Interviewer: The target is a HIT domain-containing protein, with this sequence: MNAADCLFCKIVVREIPAQIVYEDDNVLAFLDINPINPGHTLVIPKKHSKDIFEIDYAEWTAVMRAARVIAHALETALKTDGINLGMNNRAGAGQVVFHAHVHVIPRFEGDPHKLWRGKPYAEGEFAATGDKIRAALNK

The starting nanobody, numbered sequentially along its chain, is: EVQLVESGGGLVQPGRSLTLSCAASGFTISNRNMGWYRQAPGKQRELVAAIIRSFANYADSVKGRFTISRDNAKNSIYLQMNSLRPEDTALYYCAAILSFGILEYWGQGTQVTVSS

Designer: All structures and binding effects discussed here are computed, not measured.

Interviewer: The first trial is F100L, in the binder's CDR3. What happens?

Designer: Predicted affinity decreases, so the starting design remains the current lead. The phenylalanine ring lies against target G86, M87, N88, H103 and I105. Leucine keeps H103 and I105 and makes a backbone hydrogen bond to N88, but covers less of the patch. New contacts elsewhere apparently cannot make up for the ring.

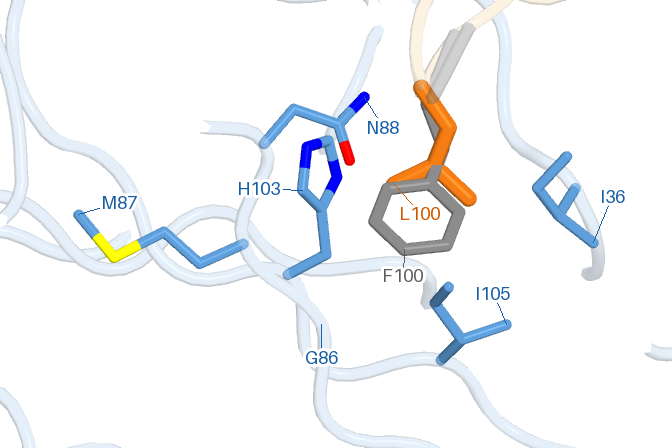
F100L near target N88, H103 and I105, with the old side chain gray, the new one orange and target residues blue. These views use one predicted model apiece and draw its polar contacts as dashes; a bond that most other predictions lack is treated as absent in the text.

Interviewer: What about R53L, in CDR2?

Designer: It is predicted to bind worse. Arginine rests against target L7, probably using the hydrocarbon part of its long side chain. Leucine, although hydrophobic, finds no lasting contact with the target.

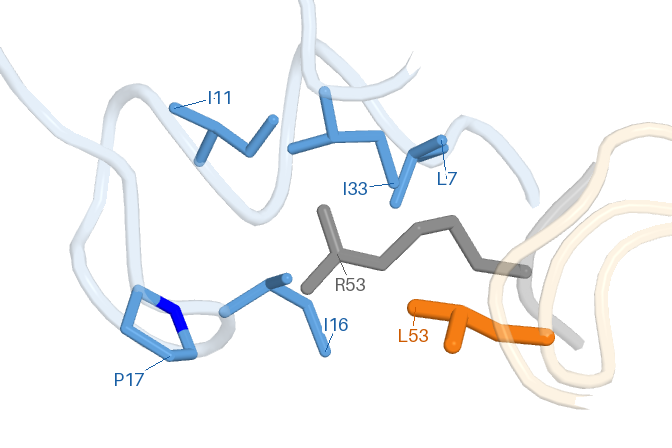
R53L with target L7, I16, P17 and I33.

Interviewer: How does N57L+L98H, spanning CDR2 and CDR3, fare?

Designer: Predicted affinity falls. Binder N57 hydrogen-bonds to the backbone of target V96 and touches both V96 and target F98. Leucine has no polar side-chain group and keeps only the nonpolar V96 contact. Histidine gains a hydrogen bond to the backbone of target N34, which binder L98 only grazes. Other contacts shift too, so neither mutation can be blamed alone.

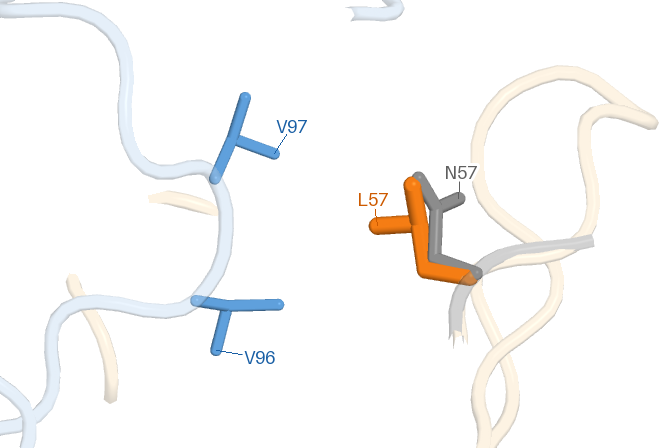
N57L beside target V96 and V97, with the old binder overlaid on the new pose.

Interviewer: And Y58L+L98I, in the same loops?

Designer: Predicted affinity is essentially unchanged, and the pair is not kept. Both positions stay at the fringe, with 58 skimming target F98 and the new isoleucine skimming target N34 and P35, which may be why little changes. A salt bridge appears between binder D60 and target K50 without a net benefit.

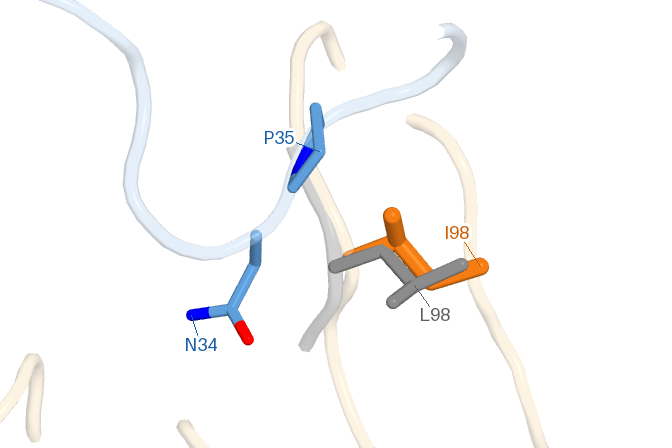
L98I next to target N34 and P35.

Interviewer: What does R53N+S99N do, with an asparagine in each loop?

Designer: The design is predicted to bind far worse. In the current lead, binder R53 touches target L7 and binder S99 hydrogen-bonds to target D32. The variant cannot be placed reliably on the target, so there are no trustworthy new contacts to explain the loss.

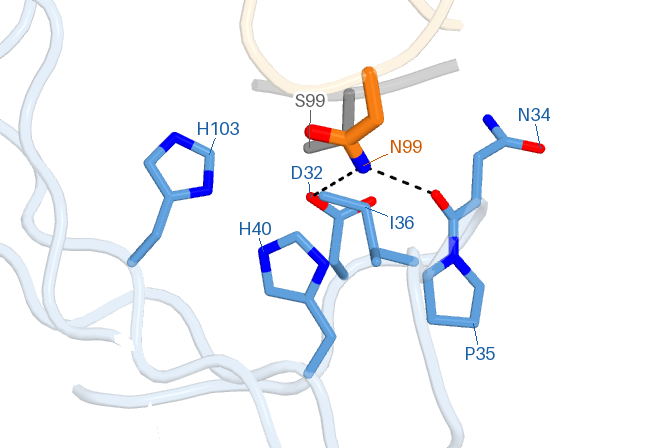
S99N among target D32, N34, H40 and H103.

Interviewer: Suppose CDR2 takes I52W.

Designer: Predicted affinity decreases sharply. Isoleucine sits against a hydrophobic cluster of target L7, V96 and V97. Tryptophan keeps L7 and reaches target I33 but loses both valines, while binder R53 and F55 also shed contacts. The large ring probably fits this space poorly, and added CDR3 contacts do not rescue it.

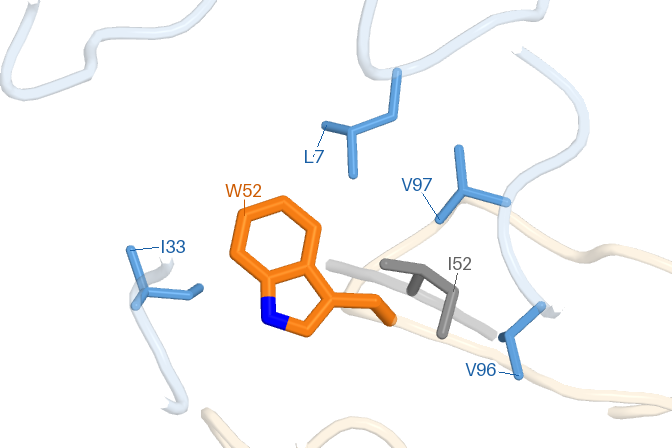
I52W with target L7, I33, V96 and V97.

Interviewer: What comes of N57R+L98Q?

Designer: A large drop in predicted affinity. Arginine at 57 still touches target F98 but gives up V96, hydrogen bond included, and binder framework residue L47 loses target A91 and V96. Glutamine gains a hydrogen bond to the backbone of target P35 and contact with I36. Loosening around V96 is a plausible cause, though the mutations are not separated.

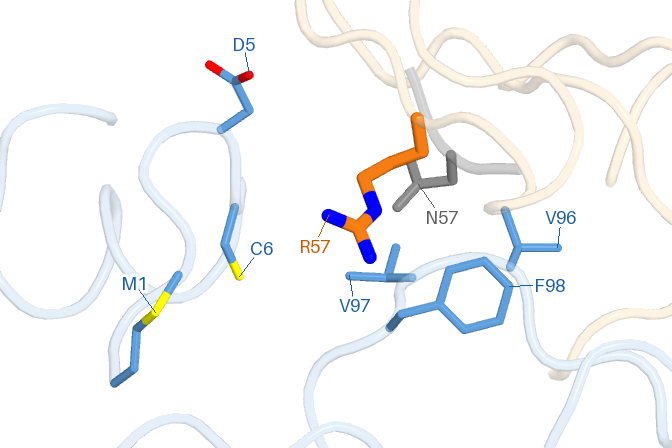
N57R near target V96, V97 and F98.

Interviewer: How about a pair of leucines, I52L+F100L?

Designer: That is predicted to bind worse. Binder L100 again covers less than the ring does, and L52 retains target L7 but not V96 or V97. Leucine and isoleucine are the same size, so branching may matter for reaching those valines. Still, F100L is unfavorable by itself, leaving the cost of I52L uncertain.

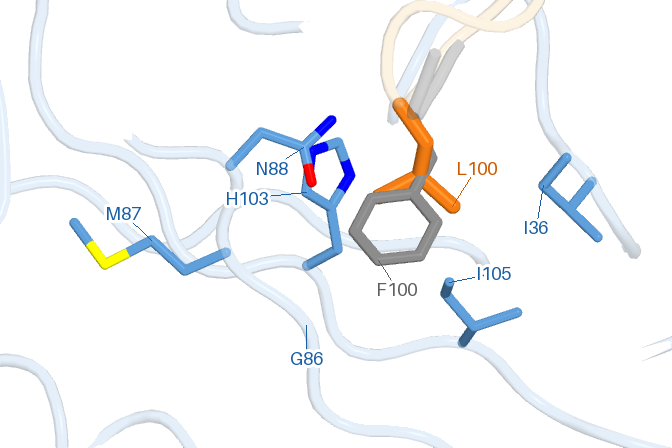
F100L with target G86, M87, N88, H103 and I105.

Interviewer: What is the result of I52Q+N57Y, both in CDR2?

Designer: Predicted affinity falls steeply. Glutamine brings a polar amide to a hydrophobic spot and holds only target L7. Tyrosine lies against target V96 and V97, but lacks the asparagine's hydrogen bond and its contact with target F98. Either change could contribute, and new hydrogen bonds from binder N31 and S99 do not offset the loss.

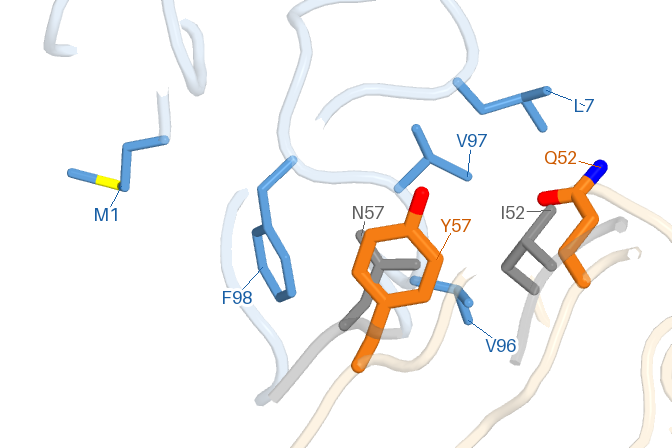
I52Q+N57Y around target L7, V96, V97 and F98.

Interviewer: Staying in that loop, what about R53S+F55Y?

Designer: The pair is predicted to bind worse. Serine preserves the contact with target L7. Binder F55 touches target D5, C6, L7, K10 and I16, whereas tyrosine loses D5 and C6. The added hydroxyl may suit this surface poorly, or shortening R53 may carry a cost.

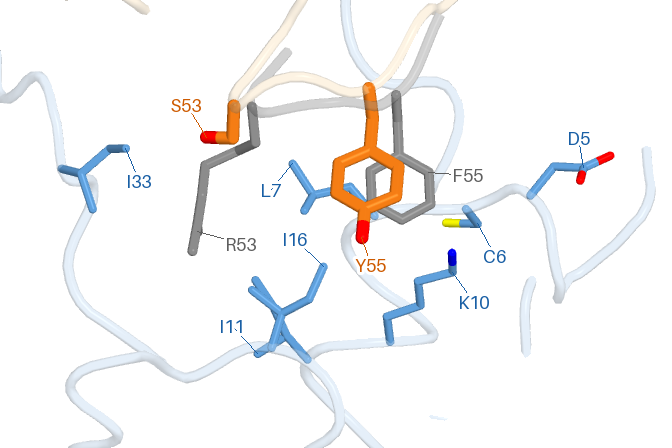
R53S+F55Y beside target D5, C6, L7, K10 and I16.

Interviewer: And R53F+F55W at the same positions?

Designer: Predicted affinity decreases greatly. The original residues both lean on target L7, and two bulky rings might crowd that area. This is only a guess, because the variant has no dependable bound arrangement.

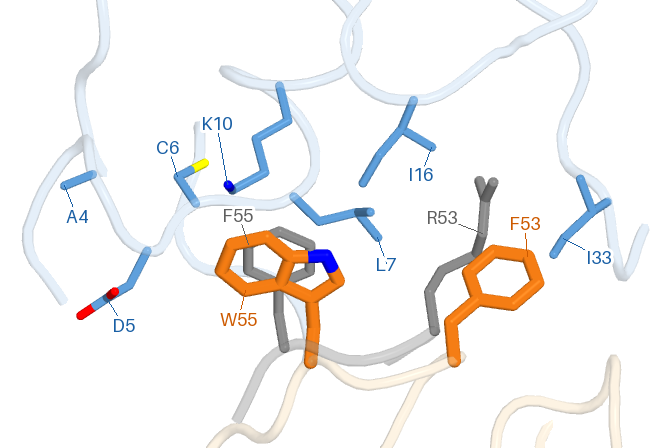
R53F+F55W near target L7, K10, I16 and I33.

Interviewer: Where does I52T+F55H come out?

Designer: It is predicted to bind much worse. Both mutations make the binder more polar where I52 and F55 meet target L7 and nearby hydrophobic residues. That could weaken the patch, but the new placement is too uncertain to say which contacts survive.

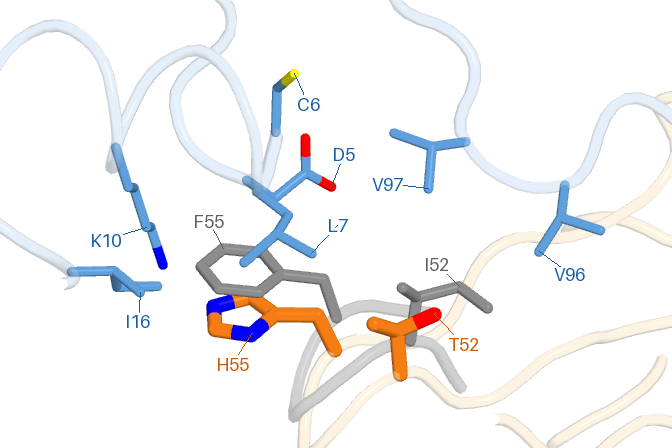
I52T+F55H with target L7, I16, V96 and V97.

Interviewer: What does R53Y do by itself?

Designer: It lowers predicted affinity. Tyrosine trades arginine's contact with target L7 for I16 and I33. Meanwhile binder F55 loses target C6, and binder N57 loses target F98. Accommodating the ring may shift the rest of CDR2.

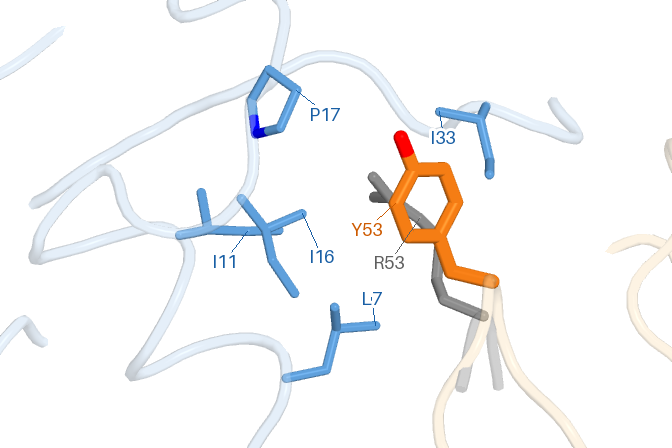
R53Y among target L7, I16 and I33.

Interviewer: How does F55I compare with the current lead?

Designer: Predicted affinity increases, and this design becomes the current lead. Isoleucine keeps target L7, K10 and I16 while releasing D5 and C6, so those last contacts appear dispensable. A compact, branched hydrophobe may fit better against L7, I16 and the hydrocarbon stem of K10. The salt bridge from binder D60 to target K50 also appears, but it accompanies Y58L+L98I without a gain, so it is a doubtful explanation alone.

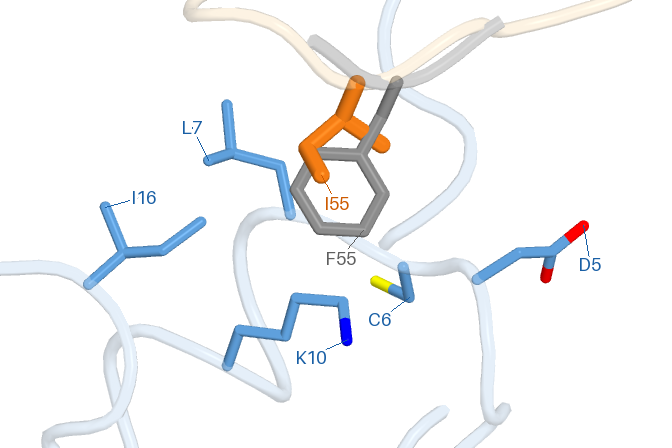
F55I beside target D5, C6, L7, K10 and I16.

Interviewer: With F55I carried forward, what does A59I+L98F do?

Designer: It is predicted to bind better, and both mutations join the current lead. In CDR3, where leucine hardly reaches target N34, the binder's new F98 lies against N34 and P35 and makes a backbone hydrogen bond to N34. Binder S99 gains contact with N34 too. Aromatic rings often sit well against proline, which may apply here. In CDR2, position 59 merely goes from brushing target F98 to brushing A91. The contacts point toward L98F, but no variant isolates it.

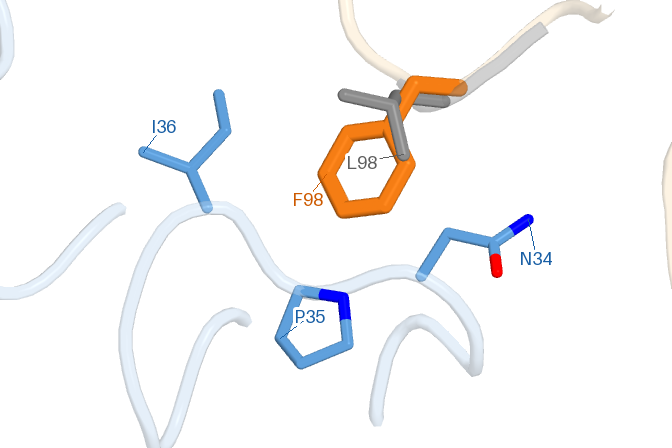
L98F with target N34, P35 and I36.

Interviewer: On that background, what about I97R in CDR3?

Designer: Predicted affinity decreases, so isoleucine stays. It has only a marginal contact with target N34, whereas arginine reaches target V96. However, binder L47 and N57 both lose target F98, and binder F98 loses its hydrogen bond to target N34. Binder N33 and S99 form new bonds to N34, but the rearrangement seems to cost more than it returns.

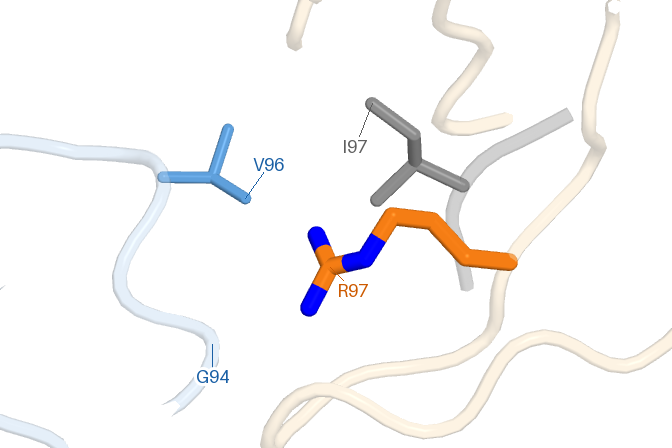
I97R near target G94 and V96.

Interviewer: Back in CDR2, what happens with I55Y?

Designer: It is predicted to bind far worse than the current lead. Tyrosine holds target L7 but loses K10 and I16. Over in CDR3, binder F98 also lets go of target N34 and P35. This suggests that a poor fit at 55 can disturb how another loop sits.

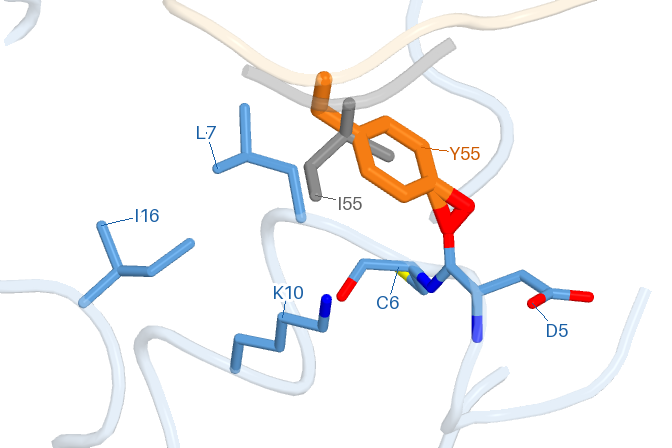
I55Y with target L7, K10 and I16.

Interviewer: And I55M+N57V?

Designer: Predicted affinity drops a long way, and the current lead stands. Flexible methionine replaces the branched residue facing target L7, K10 and I16, while valine replaces the amide beside target V96 and F98. No reliable bound structure emerges, so the contacts cannot tell us which change matters.

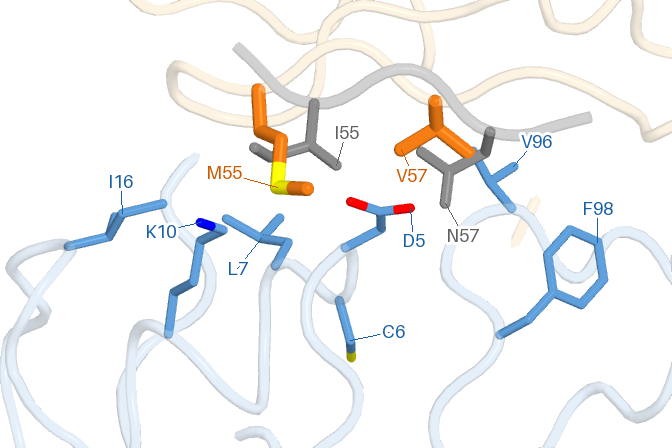
I55M+N57V around target L7, K10, I16, V96 and F98.

Interviewer: Which design is best overall?

Designer: The one carrying F55I+A59I+L98F. It is predicted to bind far better than the start, with a confidently modelled interface. Its sequence is: EVQLVESGGGLVQPGRSLTLSCAASGFTISNRNMGWYRQAPGKQRELVAAIIRSIANYIDSVKGRFTISRDNAKNSIYLQMNSLRPEDTALYYCAAIFSFGILEYWGQGTQVTVSS

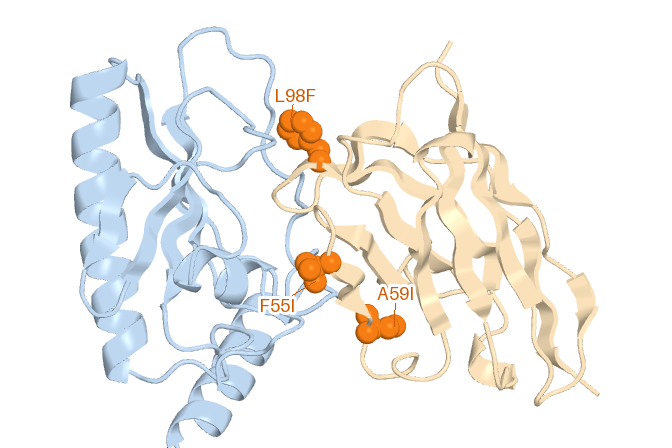
The final complex, with the target pale blue, the binder pale orange and the side chains changed by F55I+A59I+L98F as orange spheres.

Interviewer: So what does this target want from a binder?

Designer: In CDR2, the predictions favor compact, branched hydrophobes: I52 against target L7, V96 and V97, and I55 against target L7, K10 and I16. They also favor keeping R53, which in the final design touches target L7 and I33 and hydrogen-bonds to the backbone of P17. Binder N57 and framework L47 cover target V96 and F98. Every replacement of N57 fares worse, though always alongside another mutation, and its initial hydrogen bond is absent from the final interface.

In CDR3, the predictions favor aromatic rings flanking a small polar residue. Binder F98, introduced together with A59I, meets target N34 and P35. Binder S99 hydrogen-bonds to target D32, and F100 spreads over target I36, G86, N88, H103 and I105, with binder I102 also touching I36.

They disfavor tryptophan at 52, tyrosine at 55, arginine at 97 and leucine at 100. Polar residues at 52 also look unpromising, on the evidence of paired mutations. Several poorer variants gain hydrogen bonds, so judge a new contact by whether both loops keep their hold on the hydrophobic patches.